Substitutions in a nanobody against a PPM-type phosphatase domain-containing protein

The nanobody covers a largely helical surface of its target, a PPM-type phosphatase domain-containing protein from Streptomycetaceae. Nonpolar and charged side chains mingle on these helices, and a neighbouring strand and loop complete the site.

Target sequence: MGIDLQLHDSRPHWPSRRSTRRPTLVRESHKHGEALAQLIAKLPSNTSGKLWMVDPYNDTVFNEQEAEAALREIPDLLDRCTDDSQAEAVRDLTAFLEDCATTPGSYLVFVGD

Starting nanobody: EVQLVESGGGLVQAGGSLRLFCAASGFPNNGRSIAWLRQAPGKRREWVADIVFLDITFYADSVKDRFTISRDNAKNTVSLQMNSLKPEDTAIYFCARPAISANSDDDDIDAQYDYWGQGTQVTVSS

Modelled complex:
Amino acid sequence: MGIDLQLHDSRPHWPSRRSTRRPTLVRESHKHGEALAQLIAKLPSNTSGKLWMVDPYNDTVFNEQEAEAALREIPDLLDRCTDDSQAEAVRDLTAFLEDCATTPGSYLVFVGD
Amino acid sequence: EVQLVESGGGLVQAGGSLRLFCAASGFPNNGRSIAWLRQAPGKRREWVADIVFLDITFYADSVKDRFTISRDNAKNTVSLQMNSLKPEDTAIYFCARPAISANSDDDDIDAQYDYWGQGTQVTVSS
């Protein structure tokens, strides 16, 4: 069970009616999903935090501003890592957050189970 | 025009130090991620360190605590301070910018970057 990442260059159209990959998708990552889900599940409750709001069982969508806010939470997330797999997942997430925060009109989708 | 230019390479004895510089120009976004990678003779290119938005840094295990990546946004330069150098650090060092359109699941490390410098040679003799 995990959280996959997708970067879209415009507002995502939900794929429930499509059999193929959406044209807005420009970058994705599947290999860190379990480690990312472990980290998110252990975050303390924080109704003003962005990473805490990620739902491991549904899709969560960040715009540019939300991605930038989540970047500010990354140092704390790194401090919570307990192994190299989690640290690699945080590095991967950080790349997606930066891409979203610095690319006008983009959205980052956390794809849950 | 987007350009990355490395400098600061050379010959140094084991245990010595060297500082590399990456001059970036033509990028629309200040403070965006820059990475250092290296390629030793007969080996695949490998990732060394990143500096990301808000100066968040990441290091490969093989260089952790010996190398320090830093950025001067006023000069649009990223530097890599390399201390306690070992012969196995001998390589061509490249700075590169991560590609937005890359597939993170792709094992080809070169495909993860869309702009590359020309490389600077670092040789560590014993």

All structures and binding outcomes here are computed predictions, with no experimental measurement behind them. Numbering is sequential along each chain, not by an antibody scheme, and residues belong to the binder unless marked as the target's. Each round starts from the best design so far, the parent sequence.

Round 1 makes p.Thr57Ile in CDR2, where threonine has no lasting contact with the target. If this substitution is made, the binder is predicted to bind better, so it joins the parent sequence. Ile57 only grazes target Leu78, but Phe53, Ile56 and Ile100 gain contacts with target Thr102, Leu71 and Leu7, respectively. The benefit may be indirect.

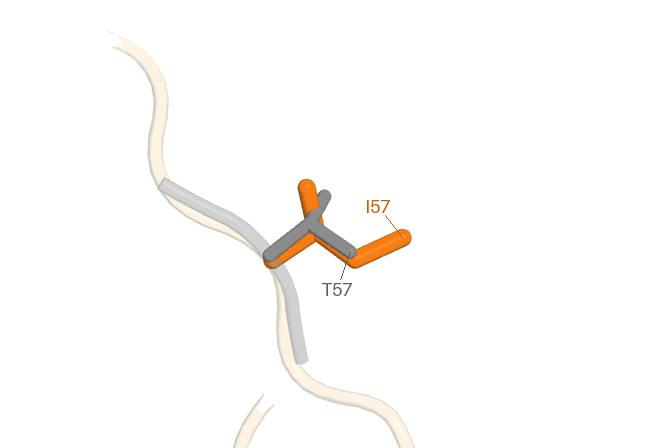
The p.Thr57Ile site, old side chain gray and new orange; target residues, blue in close-ups, are too distant to appear. These views use one predicted model apiece and draw its polar contacts as dashes; the discussion ignores those that don't recur across predictions.

Round 2 makes p.Ala99Arg in CDR3, where alanine brushes target Arg27. The variant's predicted affinity seems lower than that of the parent sequence. Arg99 gains no firmer contact, and Ser104 loses hydrogen bonds to target Glu28 and Lys31. Placing arginine near arginine may displace the loop.

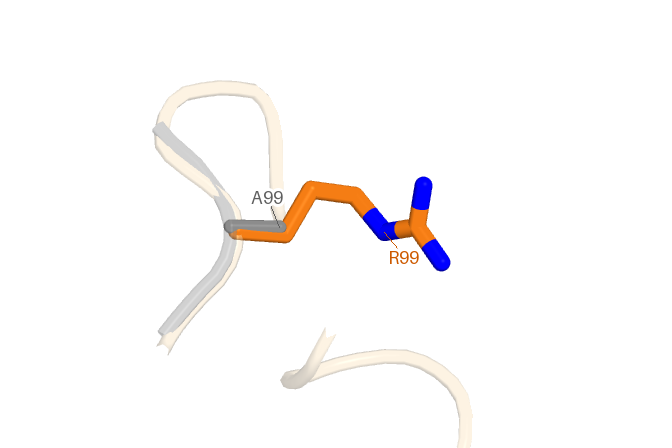
The p.Ala99Arg site, with no target residue near enough to draw.

Round 3 makes p.Ser104Trp/p.Asp107Trp in CDR3. Ser104 rests against target Ser29 and hydrogen-bonds to target Glu28, Lys31 and Asp92, while Asp107 forms a salt bridge with target Lys31. With both introduced, computed affinity falls. Neither tryptophan settles on the target, suggesting that this polar patch suits bulky rings poorly, though the two effects cannot be separated.

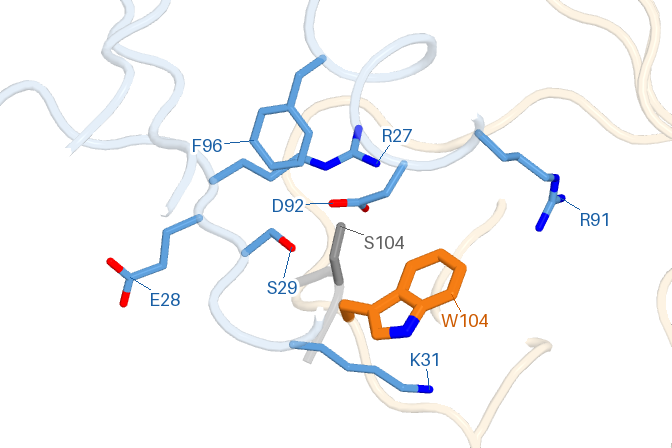
The p.Ser104Trp site with target Glu28, Ser29, Lys31 and Asp92.

Round 4 makes p.Ser33Lys/p.Gln112Tyr. Ser33 in CDR1 makes a backbone hydrogen bond to target Glu98, and Gln112 in CDR3 skims target Arg27. Once both are introduced, the nanobody becomes a far weaker binder in prediction. It cannot be placed reliably on the target, so no contacts reveal which substitution is responsible.

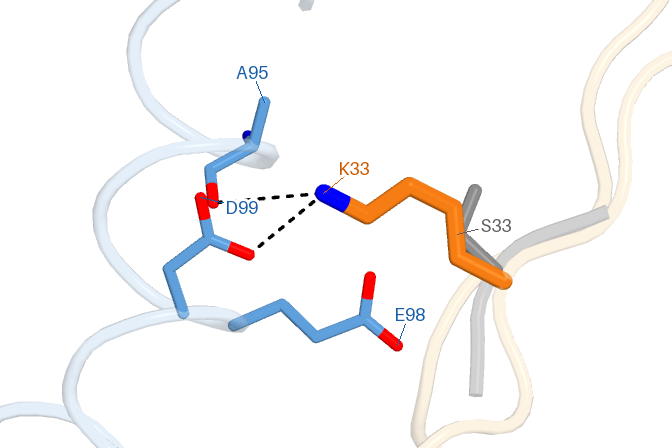
The p.Ser33Lys site with target Ala95, Glu98 and Asp99.

Round 5 makes p.Arg32Phe in CDR1, where arginine lies against target Thr102. If it is made, the binder is expected to bind worse. Phe32 scarcely reaches target Glu98, and Val52 loses contact with target Thr94 and Glu98. A positive side chain probably suits this acidic neighbourhood better.

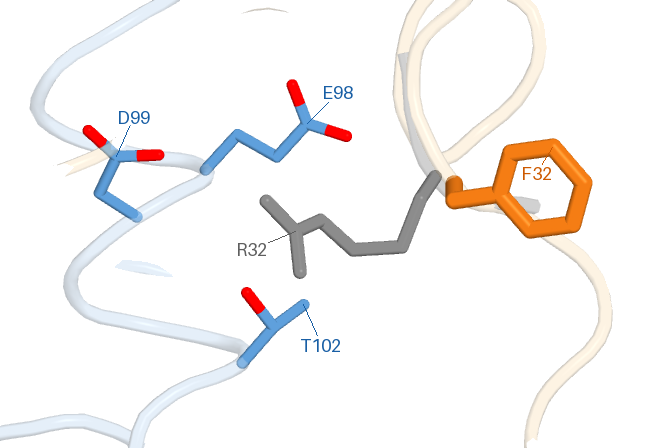
The p.Arg32Phe site with target Glu98, Asp99 and Thr102.

Round 6 makes p.Asp105Leu in CDR3. The aspartate sits against target Ser29 and His30, hydrogen-bonding to that histidine and to the backbone of target His30 and Lys31. Modelled affinity appears lower than that of the parent sequence. Leu105 holds no stable contact, presumably because its side chain cannot accept hydrogen bonds.

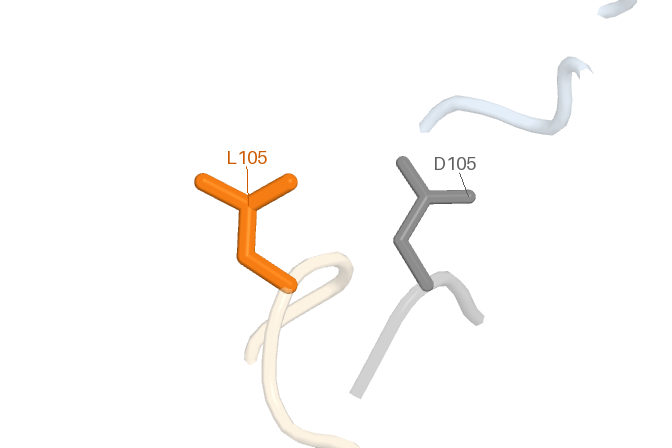
The p.Asp105Leu site, old binder overlaid on the new pose, with no target residue in range.

Round 7 makes p.Phe58Leu/p.Ser104Trp. Phe58 in CDR2 nestles among target Leu78, Val90, Arg91 and Thr94, while Ser104 holds target Glu28, Ser29, Lys31 and Asp92. With the pair introduced, predicted affinity drops. Leu58 meets target Ile74, Pro75, Leu78 and Thr94, and Trp104 leans on target Arg27. The binder appears to shift, and either substitution could be the cause.

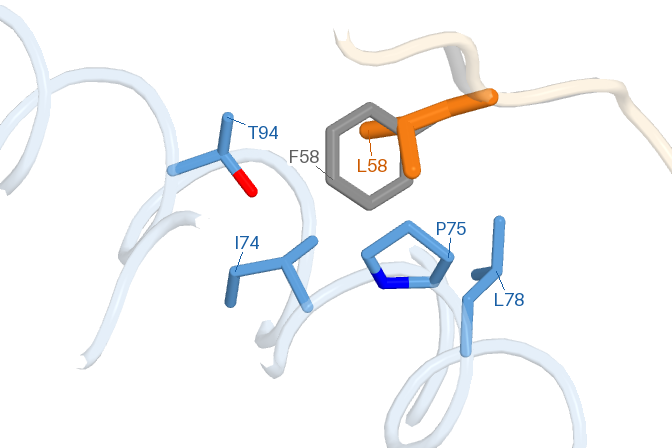
The p.Phe58Leu site, old binder overlaid on the new pose, with target Ile74, Pro75, Leu78 and Thr94.

Round 8 makes p.Ile57Leu, where isoleucine lightly touches target Leu78. Once it is introduced, predicted binding is neither appreciably tighter nor weaker, and Ile57 stays. Leucine makes the same glancing contact, so the branching of this side chain seems to matter little.

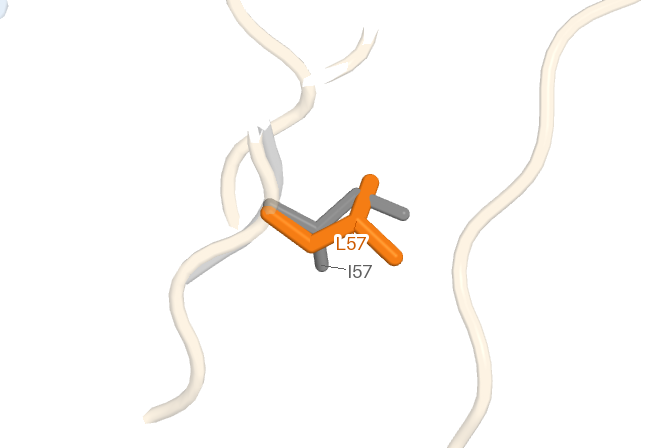
The p.Ile57Leu site, with no target residue close enough to show.

Round 9 makes p.Leu54Gln in CDR2, where leucine presses against target Leu71 and Arg72. If it is made, the binder is predicted to bind less well. Gln54 finds no lasting partner, and Phe53 loses its packing against target Glu98 and Thr102. A nonpolar side chain probably helps seat this part of the loop.

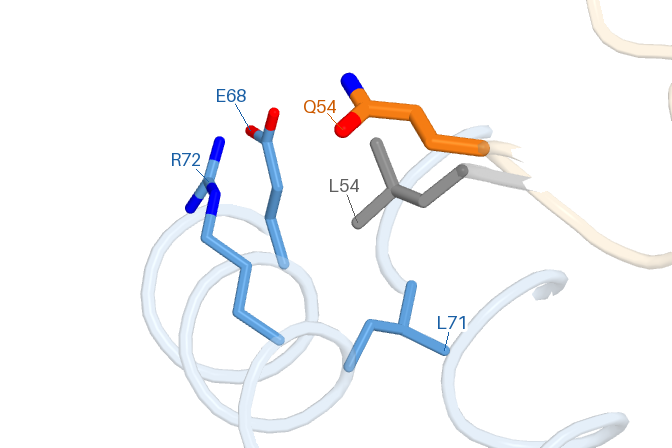
The p.Leu54Gln site with target Glu68, Leu71 and Arg72.

Round 10 makes p.Asp105Pro, replacing the aspartate bonded to target His30 and Lys31. The variant's computed affinity seems lower than that of the parent sequence. Pro105 has no steady hold, and Ile100 leaves target Leu7 and Asp99. Proline lacks the carboxylate and may also distort CDR3.

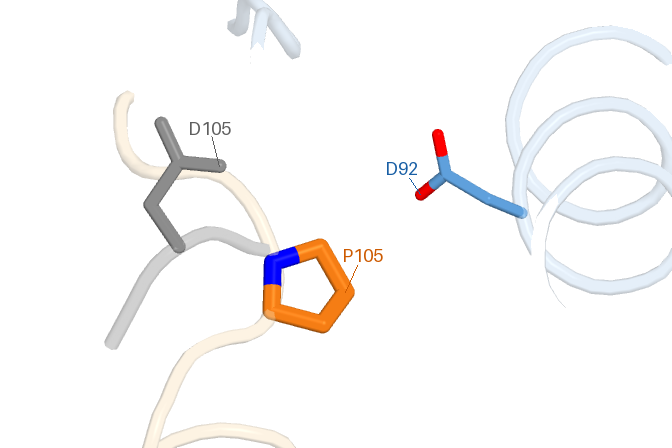
The p.Asp105Pro site, old binder overlaid on the new pose, with target Asp92.

Round 11 makes p.Ser101Asp in CDR3, where serine grazes target Val26. With it introduced, predicted affinity holds roughly steady, and Ser101 stays. Asp101 touches the same valine just as lightly, consistent with a peripheral position.

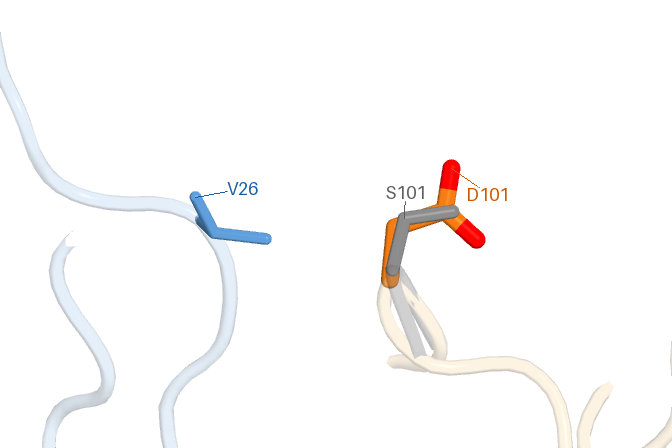
The p.Ser101Asp site with target Val26.

Round 12 makes p.Asp105Gln, at the contact with target Ser29, His30 and Lys31. Once it is introduced, the modelled nanobody becomes a weaker binder. Although polar, glutamine keeps none of those contacts. Taken with leucine and proline, this suggests that the site needs aspartate's charge, its short reach, or both.

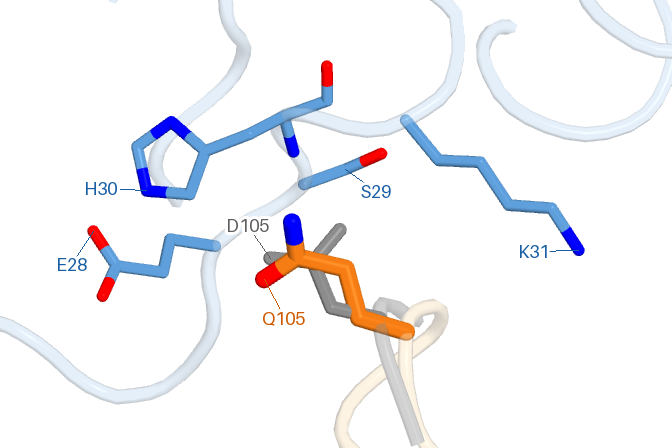
The p.Asp105Gln site with target Glu28, Ser29, His30 and Lys31.

Round 13 makes p.Phe53Leu/p.Ile109Val. Phe53 in CDR2 contacts target Glu68, Leu71, Glu98 and Thr102, whereas Ile109 in CDR3 has no regular target partner. If both are made, the binder is expected to bind better, and both are carried forward. Leu53 still lies against target Leu71 and Glu98 and keeps a backbone hydrogen bond to the latter, while Val109 remains unengaged. Leucine may fit more comfortably, but neither substitution is tested alone.

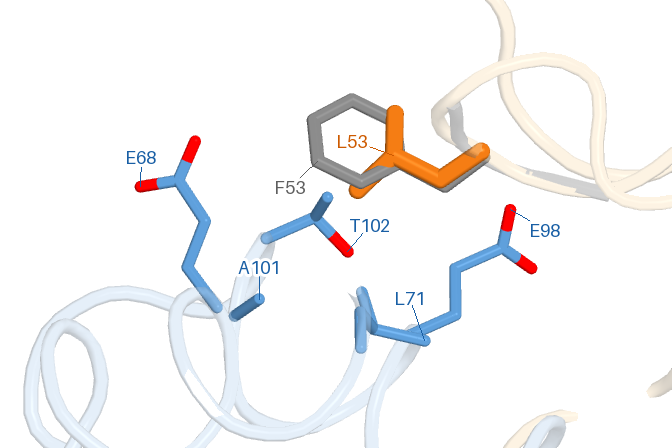
The p.Phe53Leu site with target Glu68, Leu71, Glu98 and Thr102.

Round 14 makes p.Phe58Glu, replacing the ring among target Leu78, Val90, Arg91 and Thr94. Predicted affinity appears far lower than that of the parent sequence. No trustworthy bound arrangement emerges. Burying a charge in this largely nonpolar patch is probably costly, even with an arginine nearby.

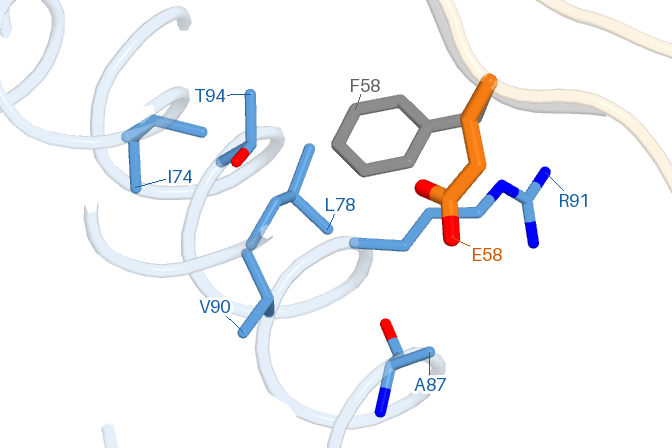
The p.Phe58Glu variant overlaid on the earlier pose, with target Leu78, Val90, Arg91 and Thr94.

Round 15 makes p.Phe58Leu alone, exchanging the same ring in the same patch. With it introduced, computed affinity falls. Leu58 retains target Leu78 and Arg91 but loses target Val90 and Thr94. Nonpolar character seems insufficient without the ring's breadth.

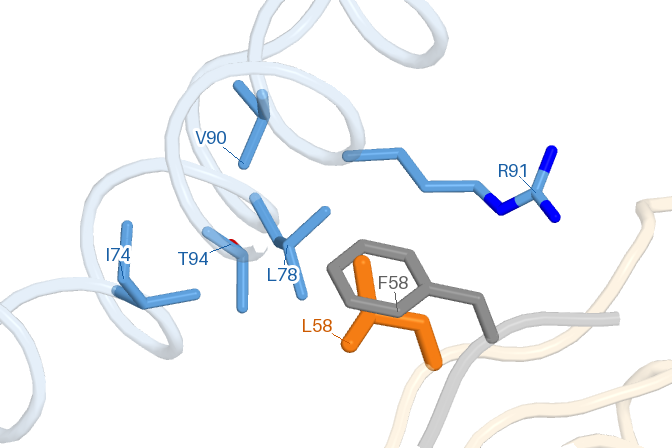
The p.Phe58Leu site with target Leu78, Val90, Arg91 and Thr94.

Round 16 makes p.Leu53Asp/p.Ser101Ile. Leu53 rests on target Leu71 and Glu98, and Ser101 brushes target Val26. Once both are introduced, predicted binding becomes much weaker. Asp53 keeps only the backbone hydrogen bond to target Glu98, while Ile101 still brushes the valine. Lost packing and repulsion between the acids are plausible causes, though Ile101 may contribute.

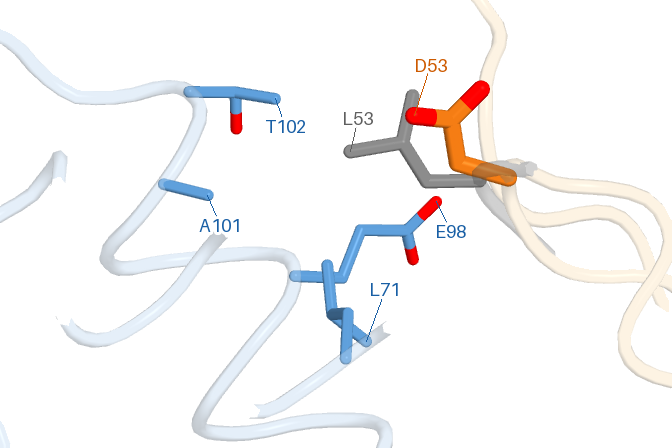
The p.Leu53Asp site with target Leu71, Glu98, Ala101 and Thr102.

Round 17 makes p.Leu53Asn/p.Asp106His, replacing that same leucine and a CDR3 aspartate with no persistent target contact. If both are made, the binder is predicted to bind far worse. Asn53 hardly reaches target Glu98, His106 stays unengaged, and Asp105 loses a hydrogen bond to target His30. Even a neutral polar residue may be unwelcome at position 53, although the pairing leaves this uncertain.

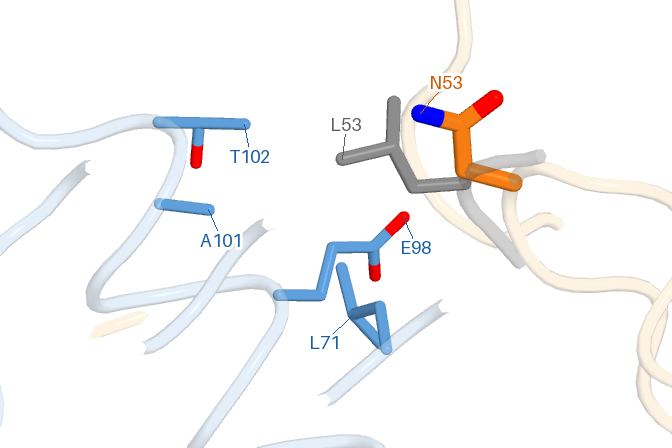
The p.Leu53Asn site with target Leu71, Glu98, Ala101 and Thr102.

Round 18 makes p.Val52Ala in CDR2, where valine sits against target Thr94 and Glu98. Modelled affinity seems higher than that of the parent sequence, and the substitution is kept. Ala52 only skims those residues, while Ile56 gains contact with target Thr94. Trimming the side chain may let the loop settle better on the helix.

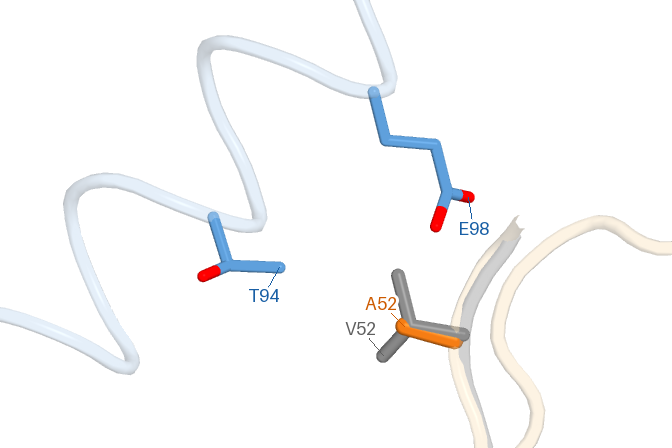
The p.Val52Ala site with target Thr94 and Glu98.

Round 19 makes p.Ser33Tyr, where serine now hydrogen-bonds to target Glu98 through both backbone and side chain. With it introduced, predicted affinity falls sharply. Tyr33 spreads over target Thr94, Ala95 and Glu98 and keeps the backbone bond, but the side-chain bond disappears. The position may have little room, which would also fit the earlier variant containing Lys33.

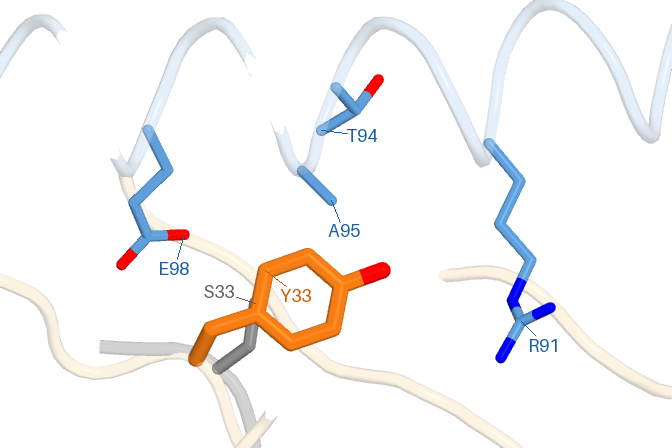
The p.Ser33Tyr site with target Arg91, Thr94, Ala95 and Glu98.

The best design carries p.Val52Ala/p.Phe53Leu/p.Thr57Ile/p.Ile109Val. It is predicted to bind far better than the starting nanobody, and its interface is modelled with confidence.

Final nanobody: EVQLVESGGGLVQAGGSLRLFCAASGFPNNGRSIAWLRQAPGKRREWVADIALLDIIFYADSVKDRFTISRDNAKNTVSLQMNSLKPEDTAIYFCARPAISANSDDDDVDAQYDYWGQGTQVTVSS

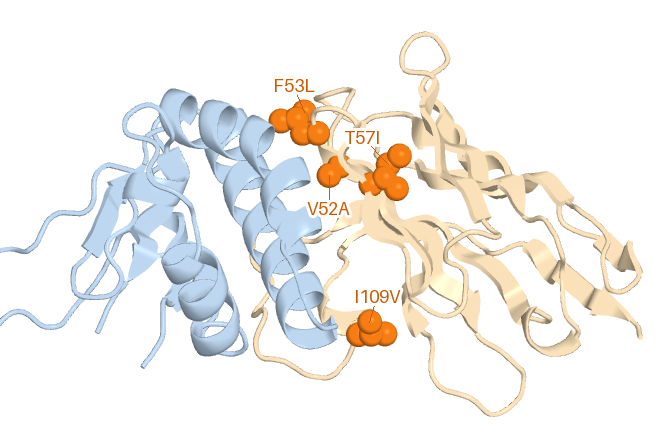
The final complex, target pale blue and binder pale orange, with side chains that differ from the start as orange spheres.

On this target's helices, the predictions favor a nonpolar CDR2: Leu53 and Leu54 against target Leu71, Ile56 alongside, and the broad ring of Phe58 across target Leu78, Val90, Arg91 and Thr94. They prefer a small alanine at position 52 and accept either isoleucine or leucine at 57. Framework residues Trp47 and Asp50 also engage target Arg91, though neither is varied.

Around this core, the predictions favor specific polar residues: Ser33 bonded to target Glu98, Arg32 near the same acidic stretch, and Asp105 holding target His30 and Lys31. Ser104 and Asp107 also look worth keeping, although they are changed only in pairs of substitutions. The changes to avoid are polar or acidic side chains at 54, 58 and probably 53, bulk at 33 and probably 104, arginine at 99, and loss of the aspartate at 105.